# An antibody Fv against a phage head completion protein

The target was a phage head completion protein from Vibrio parahaemolyticus. The site on it combined strands with exposed backbone, neighbouring loops and a short helical stretch, with several acidic side chains spread among them.

Target sequence: MRKSALRHQITIKKPLGDAYSSSGEVLEWETVGKPYVDVKILTNKEQTGLDPNPYEVVQFNLPYHPAIENCGHGAVAVFRGRDYEITGIQNLGYLDKELAITARFNLHVQSYY

Starting Fv: VH: EVQLQQSGPELVQPGASVKISCKTSGYSIRRSAMHWVKQSHGKSLEWIGGIYVVRDSRSYKQSFKDKATLTVDKSSSTAYMELNSLTSEDSAVYYCATSNSSYWGQGTLVTVSA VL: DILLTQSPAILSVSPGERVSFSCRASQSVMNELHWFQQRINGSPRLLIEYADDLKSGIPSRFSGSGSGTDFTLTINSVESEDIADYYCQQTFDGVYTFGSGTKLEIK

The two are predicted to dock like this:
């Protein structure tokens, strides 16, 4: 039995060139990859109290891939129906063996005046 | 719409070099990548390498590391591949393609003959 | 390097028939297997990415399946415009590899 049953698949996408609407919305996306990843929740048990952190922060660990390392500004990771904003991509030990992607999703978006 | 326009055919002598261009429109090379592919007559496609512009990095198939050099001019949104020390085995059609291979150039024929 | 073996080298079928193309990898590429069509004198055209994701604008008669080492491209009902060479490509290890190709002919 392969250990792949313990992994999750995500979609990494980025804005296609400069395809934005006049309101700043991304008009077209380019898929960068659909890797299988290990998922770690970084905003975990501390969120059980009365002072909720508005972000769910996750880390995705995956084998090195240069296209993913180089996906650039504005990239998102789609995981379980949510578009997580990618905030960092680390080449672990600079060994070209493993990437760690840090991404976040705002669970408690509120409109403000 | 995305379009990739390559430079025209090249007829060159053995030992020479050639530089093939791939001009993009509707696709900002500055925020992306470009891949290059070789196809000898009647044969399969062979990946040469890719240039990843965001971090200014390059990845090559091992057999092409000493043959091909990939560069980009961000201001003109044009990718380049230079092939050196040409031999008859380098005679082929060469393609550029976007990072996810959704868009391809029309190909550039390189013929190496004495 | 990861090798991709495509079989058969030539498929000859009648219009309307179902046809399947085989691609086998020398080691697992997980889902990082993509399918291309190349008509005579044309550039390659991406049909399917990540084993089974049909690209926008590609007719629904095309489909892909498989994972790991064994992958299949299927045309449910072949049309004359489908005459082409078909290639698989892996992107798993950052050193991309194409298969040898399968030529589709219409009887």
């Amino acid at each position: 039995m392969r250990k792949s049953a313990l992994r999750h698949q995500i979609t990494i996408k980025k804005p296609l060139g400069d395809a934005y609407s006049s309101s700043g919305e991304v008009l077209e996306w380019e898929t960068v990859g659909k890797p299988y990843v290990d998922v770690k929740i970084l905003t975990n048990k501390e969120q059980t109290g009365l002072d909720p952190n508005p972000y769910e922060v996750v880390q995705f660990n995956l084998p090195y891939h240069p296209a993913i390392e180089n996906c650039g500004h504005g990239a998102v990771a789609v995981f379980r129906g949510r578009d997580y904003e990618i905030t960092g991509i680390q080449n672990l030990g600079y060994l070209d063996k493993e990437l760690a992607i840090t991404a976040r999703f705002n669970l408690h978006v509120q409109s403000y005046y | 719409e995305v379009q990739l326009q390559q430079s025209g055919p090249e007829l060159v002598q053995p030992g020479a070099s050639v530089k093939i261009s791939c001009k993009t429109s509707g696709y900002s090379i500055r925020r992306s990548a470009m891949h290059w592919v070789k196809q000898s007559h009647g044969k399969s496609l062979e990946w040469i390498g890719g240039i990843y512009v965001v971090r200014d990095s390059r990845s090559y198939k091992q057999s092409f590391k000493d043959k091909a050099t990939l560069t980009v001019d961000k201001s003109s949104s044009t990718a380049y591949m230079e092939l050196n020390s040409l031999t008859s085995e380098d005679s082929a059609v060469y393609y550029c393609a976007t990072s996810n291979s959704s868009y391809w150039g029309q190909g550039t024929l390189v013929t190496v003959s004495a | 390097d990861i090798l991709l073996t495509q079989s058969p080298a030539i498929l000859s079928v009648s219009p309307g028939e179902r046809v399947s193309f085989s691609c086998r990898a020398s080691q697992s590429v997980m889902n990082e297997l993509h399918w291309f069509q190349q008509r005579i004198n044309g550039s390659p055209r991406l049909l399917i990415e990540y084993a089974d994701d049909l690209k926008s604008g590609i007719p629904s008669r095309f489909s892909g399946s498989g994972s790991g080492t064994d992958f299949t491209l299927t045309i449910n009902s072949v049309e004359s415009e489908d005459i082409a060479d078909y290639y698989c490509q892996q992107t798993f290890d950052g050193v991309y590899t194409f298969g040898s190709g399968t030529k589709l002919e219409i009887k």

All structures and binding outcomes described here were predicted by computation, and none was measured in an experiment. Residues are numbered sequentially along each chain rather than by an antibody scheme. Binder residues are marked VH or VL, and unmarked residues belong to the target. Each trial was built on the best design so far, the incumbent, and compared with it.

## CDR-H2 and the short helix

Trial 1 changed VH valine 53 to proline and scored above the starting design, becoming the incumbent. Neither side chain held a steady contact with the target, but nearby VH Arg55 gained a hydrogen bond to the backbone of Ile89. Proline restricts backbone rotation, so it may have helped by shaping the loop that presented its neighbours.

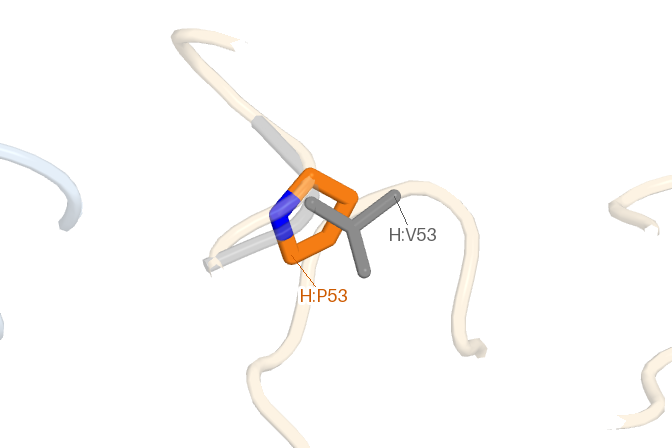
VH valine 53 to proline, with the old side chain gray and the new one orange; target residues, blue in close-ups, are too distant to appear here. Here and below, any dashes link polar atoms that lie close in one sampled model; the discussion ignores those that don't recur across predictions.

In trial 2, VH tyrosine 52 to phenylalanine scored below the incumbent. The tyrosine had rested against Pro66, Ala67 and Asn70 of the target helix. Without the hydroxyl, the ring kept Ala67 and Asn70 but left Pro66, and VH Arg55 lost its salt bridge to Glu69. A new hydrogen bond from VL Glu32 to His65 apparently did not compensate. The hydroxyl may have helped to seat the ring.

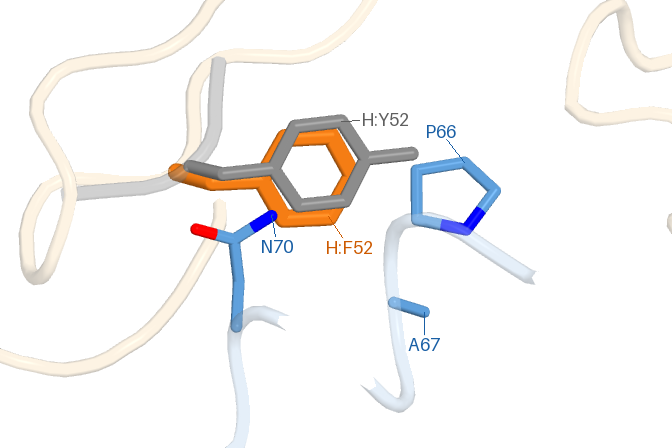
VH tyrosine 52 to phenylalanine, beside target Pro66, Ala67 and Asn70.

Trial 3 combined VH tyrosine 52 to aspartate, VH tyrosine 103 to threonine and VL aspartate 53 to phenylalanine, and scored far below the incumbent. The variant could not be placed reliably on the target. It lacked the ring against the helix, the ring that had grazed Leu16 and Glu28, and the carboxylate that had paired with Lys34. Any of these losses could have contributed.

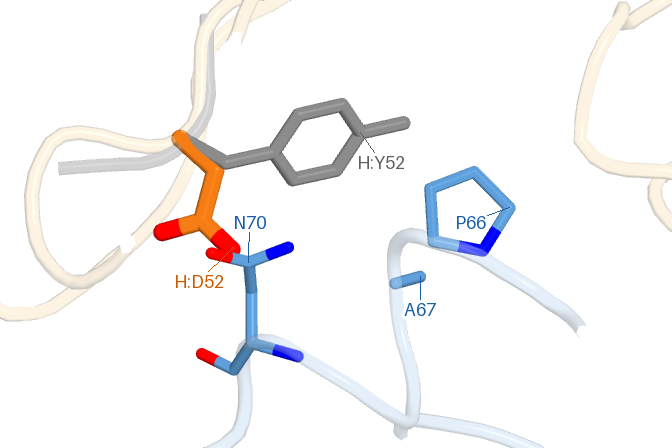
VH tyrosine 52 to aspartate, overlaid on the incumbent's pose with target Pro66, Ala67 and Asn70.

## The CDR3 loops

Trial 4 made three mutations, VH tyrosine 103 to phenylalanine, VL glutamate 49 to glycine and VL aspartate 93 to glutamate, and scored about level with the incumbent, which was retained. All three original residues had been marginal contacts. Elsewhere, hydrogen bonds formed from VH Ser57 to Asn70 and from VL Gln27 to Lys3, while VL bonds to the backbone of Val32 and Lys34 disappeared. The gains and losses seem to have cancelled.

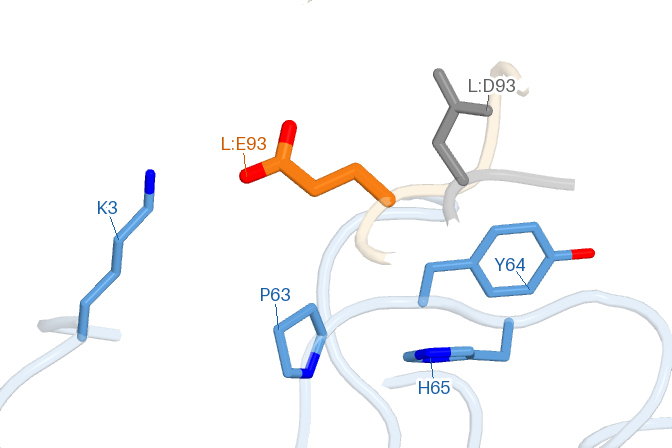
VL aspartate 93 to glutamate, near target Lys3, Pro63, Tyr64 and His65.

VH serine 99 to asparagine, in trial 5, also scored about level and was not kept. The serine had hydrogen-bonded to Glu30, whereas the longer amide only brushed Glu30, Val32 and Ala67. A new bond from VH Arg31 to the backbone of Gly17 may have helped offset the loss.

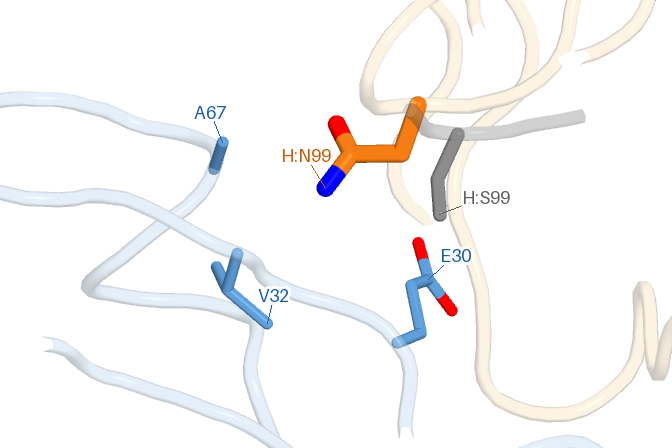
VH serine 99 to asparagine, with target Glu30, Val32 and Ala67.

Trial 6, VH serine 99 to tyrosine, scored below the incumbent. The tyrosine gave up the bond to Glu30, lay against Val32 and Ala67, and bonded to the Val32 backbone. Meanwhile VL Tyr50 lost its own bond to that backbone, and VH Arg55 lost its bond to Ile89. The bulky ring probably made its contacts at the expense of existing ones.

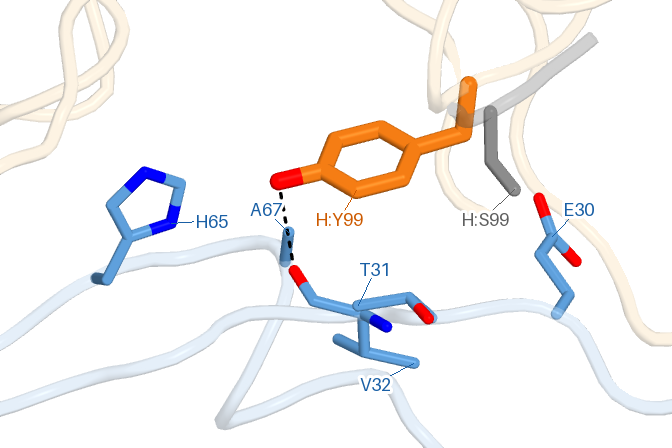
VH serine 99 to tyrosine, among target Glu30, Thr31, Val32, His65 and Ala67.

## The acidic side chains and the exposed strand

Trial 7 changed VH arginine 31 to tyrosine, VH valine 54 to isoleucine, VH serine 102 to arginine and VL methionine 30 to glutamine. It scored far above the incumbent, and all four mutations were carried forward.

VH Arg102 formed a salt bridge with Glu28 where the short serine had made no steady contact, and adjacent VH Tyr103 settled against Leu16 and Glu28. VH Tyr31 traded the arginine's polar contacts, including a salt bridge to Asp18, for packing against Asp18 and His73. VH Ile54 still met Asn70 and Gly72, and VL Gln30 still met Tyr36. Engaging Glu28 was a plausible source of the gain, although no mutation was tested alone.

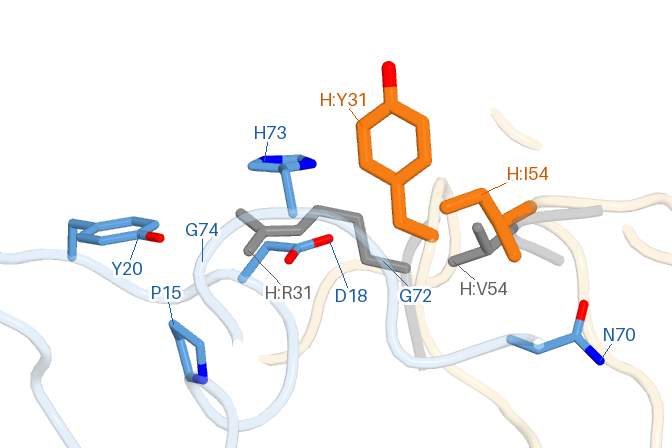
VH arginine 31 to tyrosine and valine 54 to isoleucine, with target residues including Asp18, Asn70, Gly72 and His73.

In trial 8, VH tyrosine 27 to isoleucine, VL tyrosine 50 to valine and VL tyrosine 96 to arginine together scored far below the incumbent. No dependable binding arrangement emerged. VH Tyr27 had covered Leu16 and Gly17, VL Tyr96 had leaned on His65, and VL Tyr50 had lain along the stretch from Thr31 to Lys34, bonding to its backbone. Valine offers neither that reach nor a hydroxyl, but the three losses could not be weighed separately.

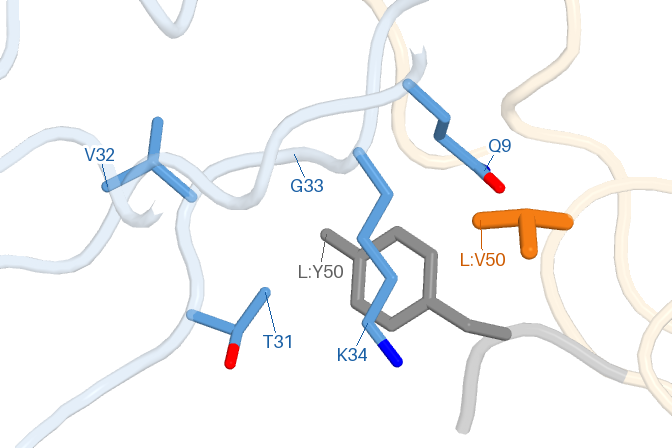
VL tyrosine 50 to valine, beside target Gln9 and Thr31 through Lys34.

Trial 9 introduced VH serine 28 to asparagine, VH arginine 55 to lysine and VH serine 57 to lysine, scored above the incumbent and replaced it. VH Ser57 had only skimmed Asn70, whereas the lysine formed salt bridges with both Glu69 and Asp96 and a hydrogen bond with Tyr64. VH Lys55 stayed against Glu69 without the arginine's salt bridge, and VH Asn28 preserved a backbone bond to Gly17. Placing a positive charge between two carboxylates was a likely benefit, though the result belonged to the whole set.

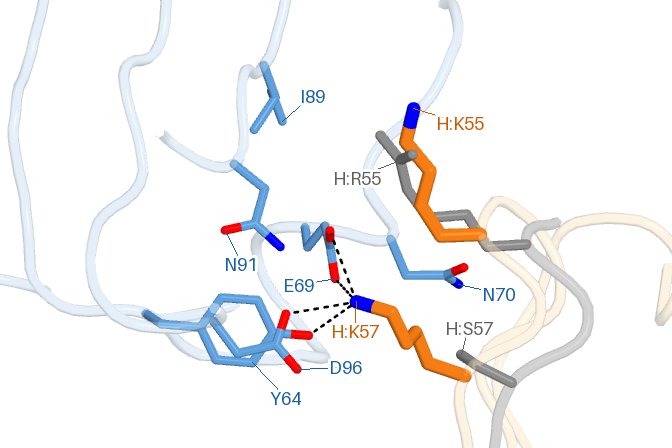
VH arginine 55 to lysine and serine 57 to lysine, with target residues including Tyr64, Glu69, Asn70 and Asp96.

Trial 10 joined VH asparagine 28 to arginine, VH tyrosine 52 to isoleucine, VH lysine 57 to arginine and VL glycine 94 to leucine, and scored far below the incumbent. The Fv shifted on the target. VL Leu94 reached Pro66, but VH Ile52 lost the helix and VH Arg28 lost the bond to Gly17. VH Arg57, although still positive, paired with neither Glu69 nor Asp96, so conserving charge did not conserve the contacts in this setting.

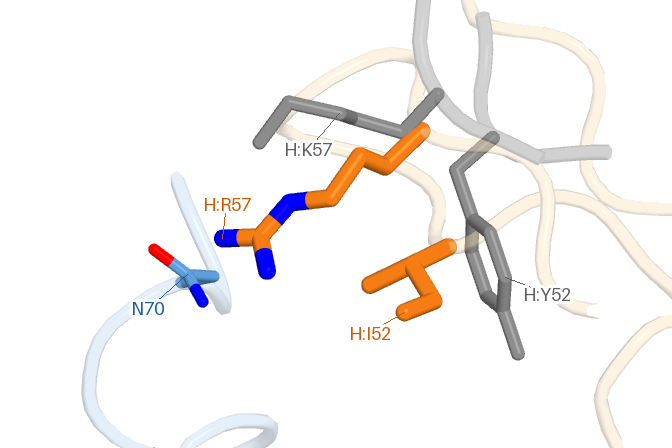
VH lysine 57 to arginine and tyrosine 52 to isoleucine near target Asn70, with the incumbent overlaid on the variant's pose.

## The target loops around Asp18 and His65

VH glycine 26 to leucine, in trial 11, scored about level with the incumbent and was not adopted. The glycine had grazed Ala19, and the leucine added only glancing contacts with Gly17 and Leu27. A hydrophobic side chain at this edge apparently found little surface to bury against.

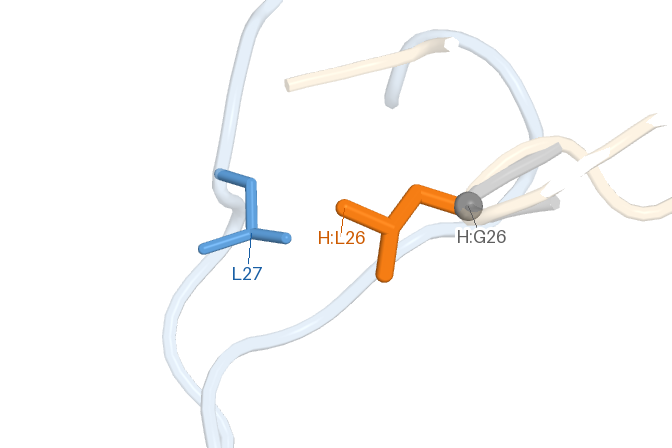
VH glycine 26 to leucine, near target Leu27.

Trial 12 changed VH serine 59 to phenylalanine, VL threonine 91 to leucine and VL phenylalanine 92 to serine, and scored far below the incumbent. The new VH ring met Pro66, but both VL positions lost touch with His65, ending the hydrogen bond from the backbone of VL Thr91. VL bonds to the backbone of Thr31 and Lys34 also went. The new side chains may have reshaped CDR-L3, which would explain the loss of a main-chain contact.

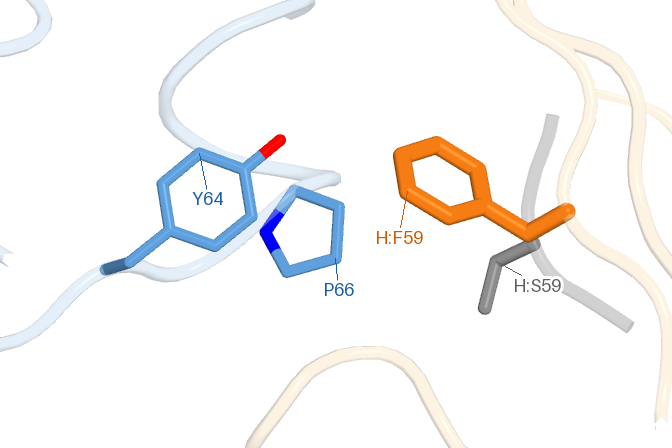
VH serine 59 to phenylalanine, with target Tyr64 and Pro66.

Trial 13 comprised VH proline 53 to histidine, VH lysine 57 to tyrosine, VH asparagine 100 to tyrosine and VL glutamate 32 to tyrosine. It scored far below the incumbent, and its placement on the target was uncertain. Rings had replaced the loop proline, the partner of Glu69 and Asp96, a contact with Glu30 and a hydrogen bond to the Lys34 backbone. Crowding and lost polar pairing were both possible causes.

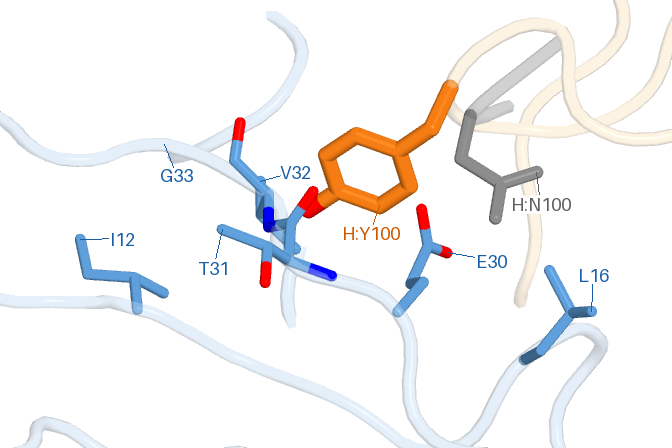
VH asparagine 100 to tyrosine, overlaid on the incumbent's pose with target Ile12, Leu16 and Glu30 through Gly33.

In trial 14, VH tyrosine 31 to phenylalanine scored about level, leaving the incumbent in place. Both rings lay against Asp18, while the residue's backbone hydrogen bond switched from Asn70 to Lys14. The hydroxyl appeared dispensable here, in contrast to that of VH Tyr52.

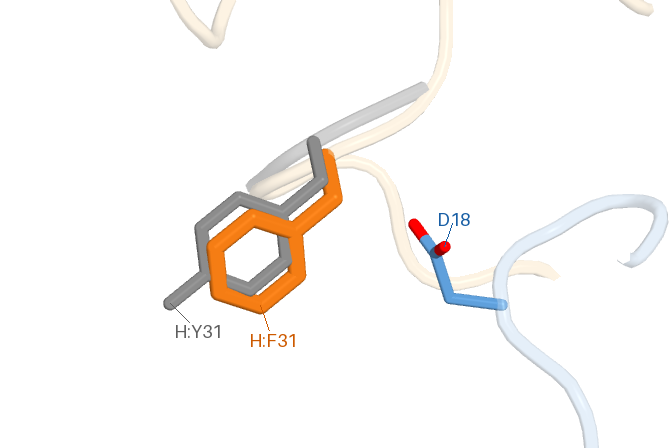
VH tyrosine 31 to phenylalanine, beside target Asp18.

Trial 15, VL tyrosine 96 to leucine, scored far below the incumbent. The tyrosine had pressed against His65, and the leucine made no lasting contact. VL Asp93 also lost its backbone bond to His65, and VL bonds to Thr31 and Lys34 disappeared, although CDR-H1 gained contacts. This single mutation suggested that a flat ring against the histidine helped to position VL as a whole.

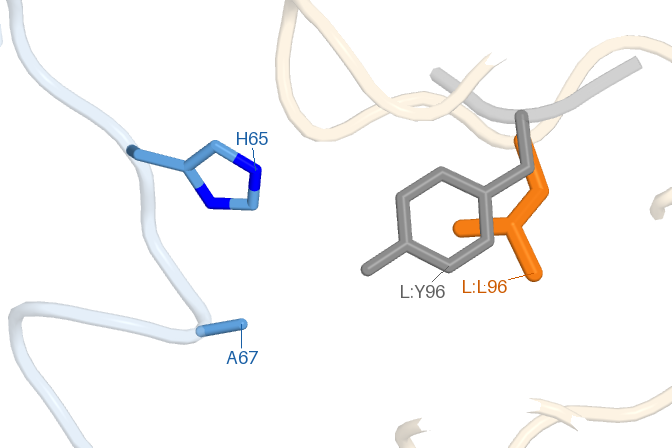
VL tyrosine 96 to leucine, with target His65 and Ala67.

## The helix around Asn70

VH tyrosine 52 to arginine scored far below the incumbent in trial 16. The Fv took a different pose, with the arginine away from Pro66, Ala67 and Asn70, paired with Glu30 and close to the like charge of Lys14. The new salt bridge seemed a poor exchange for a ring fitted to an uncharged patch of helix.

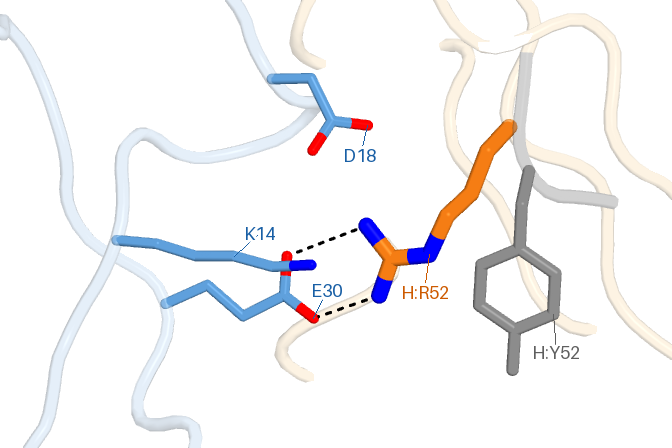
VH tyrosine 52 to arginine near target Lys14, Asp18 and Glu30, with the incumbent overlaid on the variant's pose.

Trial 17 combined VH isoleucine 54 to alanine, VH serine 99 to threonine and VL glutamate 49 to glycine, and scored far below the incumbent. The alanine scarcely reached Asn70, against which the isoleucine had packed, and the threonine did not keep the bond to Glu30. CDR-H1 also lost contacts with Gly17 and Asp18. The VL mutation, which removed a faint contact with Thr31, had been tolerated in trial 4. That pointed tentatively to the VH pair without distinguishing between them.

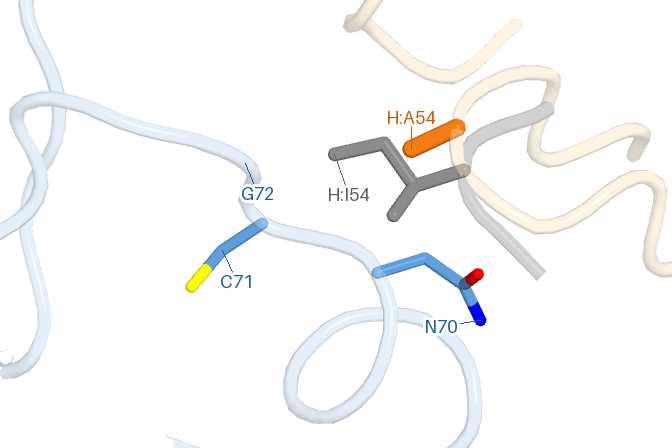
VH isoleucine 54 to alanine, beside target Asn70, Cys71 and Gly72.

## The whole interface

The best design was that of trial 9, which scored far above the start and had a confidently predicted interface. It carried VH Asn28, Tyr31, Pro53, Ile54, Lys55, Lys57 and Arg102, together with VL Gln30.

Final Fv: VH: EVQLQQSGPELVQPGASVKISCKTSGYNIRYSAMHWVKQSHGKSLEWIGGIYPIKDKRSYKQSFKDKATLTVDKSSSTAYMELNSLTSEDSAVYYCATSNSRYWGQGTLVTVSA VL: DILLTQSPAILSVSPGERVSFSCRASQSVQNELHWFQQRINGSPRLLIEYADDLKSGIPSRFSGSGSGTDFTLTINSVESEDIADYYCQQTFDGVYTFGSGTKLEIK

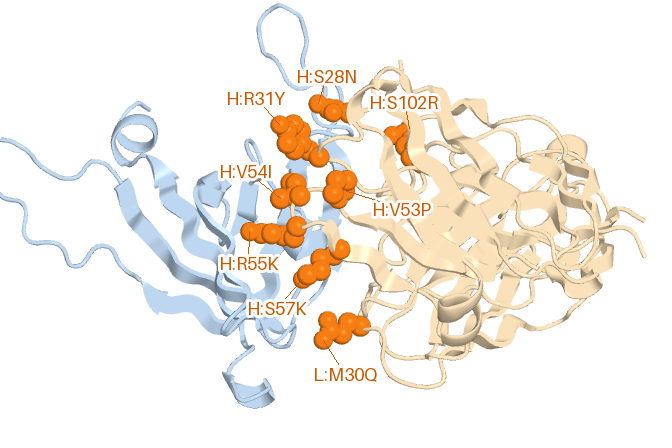
The final complex, with the target pale blue, the binder pale orange and side chains that differ from the start as orange spheres.

The predictions favored tyrosine at VH 52 against the helix and at VL 96 against His65, the preferences best supported by single mutations. Evidence from combined mutations also favored keeping VL Tyr50 along the strand, VH Tyr27 over Leu16, VL Thr91 beside His65 and a branched hydrophobic residue at VH 54. Proline suited VH 53, either tyrosine or phenylalanine served at VH 31, and VH 99 accepted a small polar residue more readily than a ring.

Around this core, the higher-scoring designs placed long, positive side chains within reach of target carboxylates: VH Arg102 at Glu28, and VH Lys57 between Glu69 and Asp96. Both replaced serines that had made little contact, and both arrived with other mutations. For predicted binding, the changes to avoid were trading the central tyrosines for charged or aliphatic residues and adding bulk that cost existing hydrogen bonds to the strand or His65.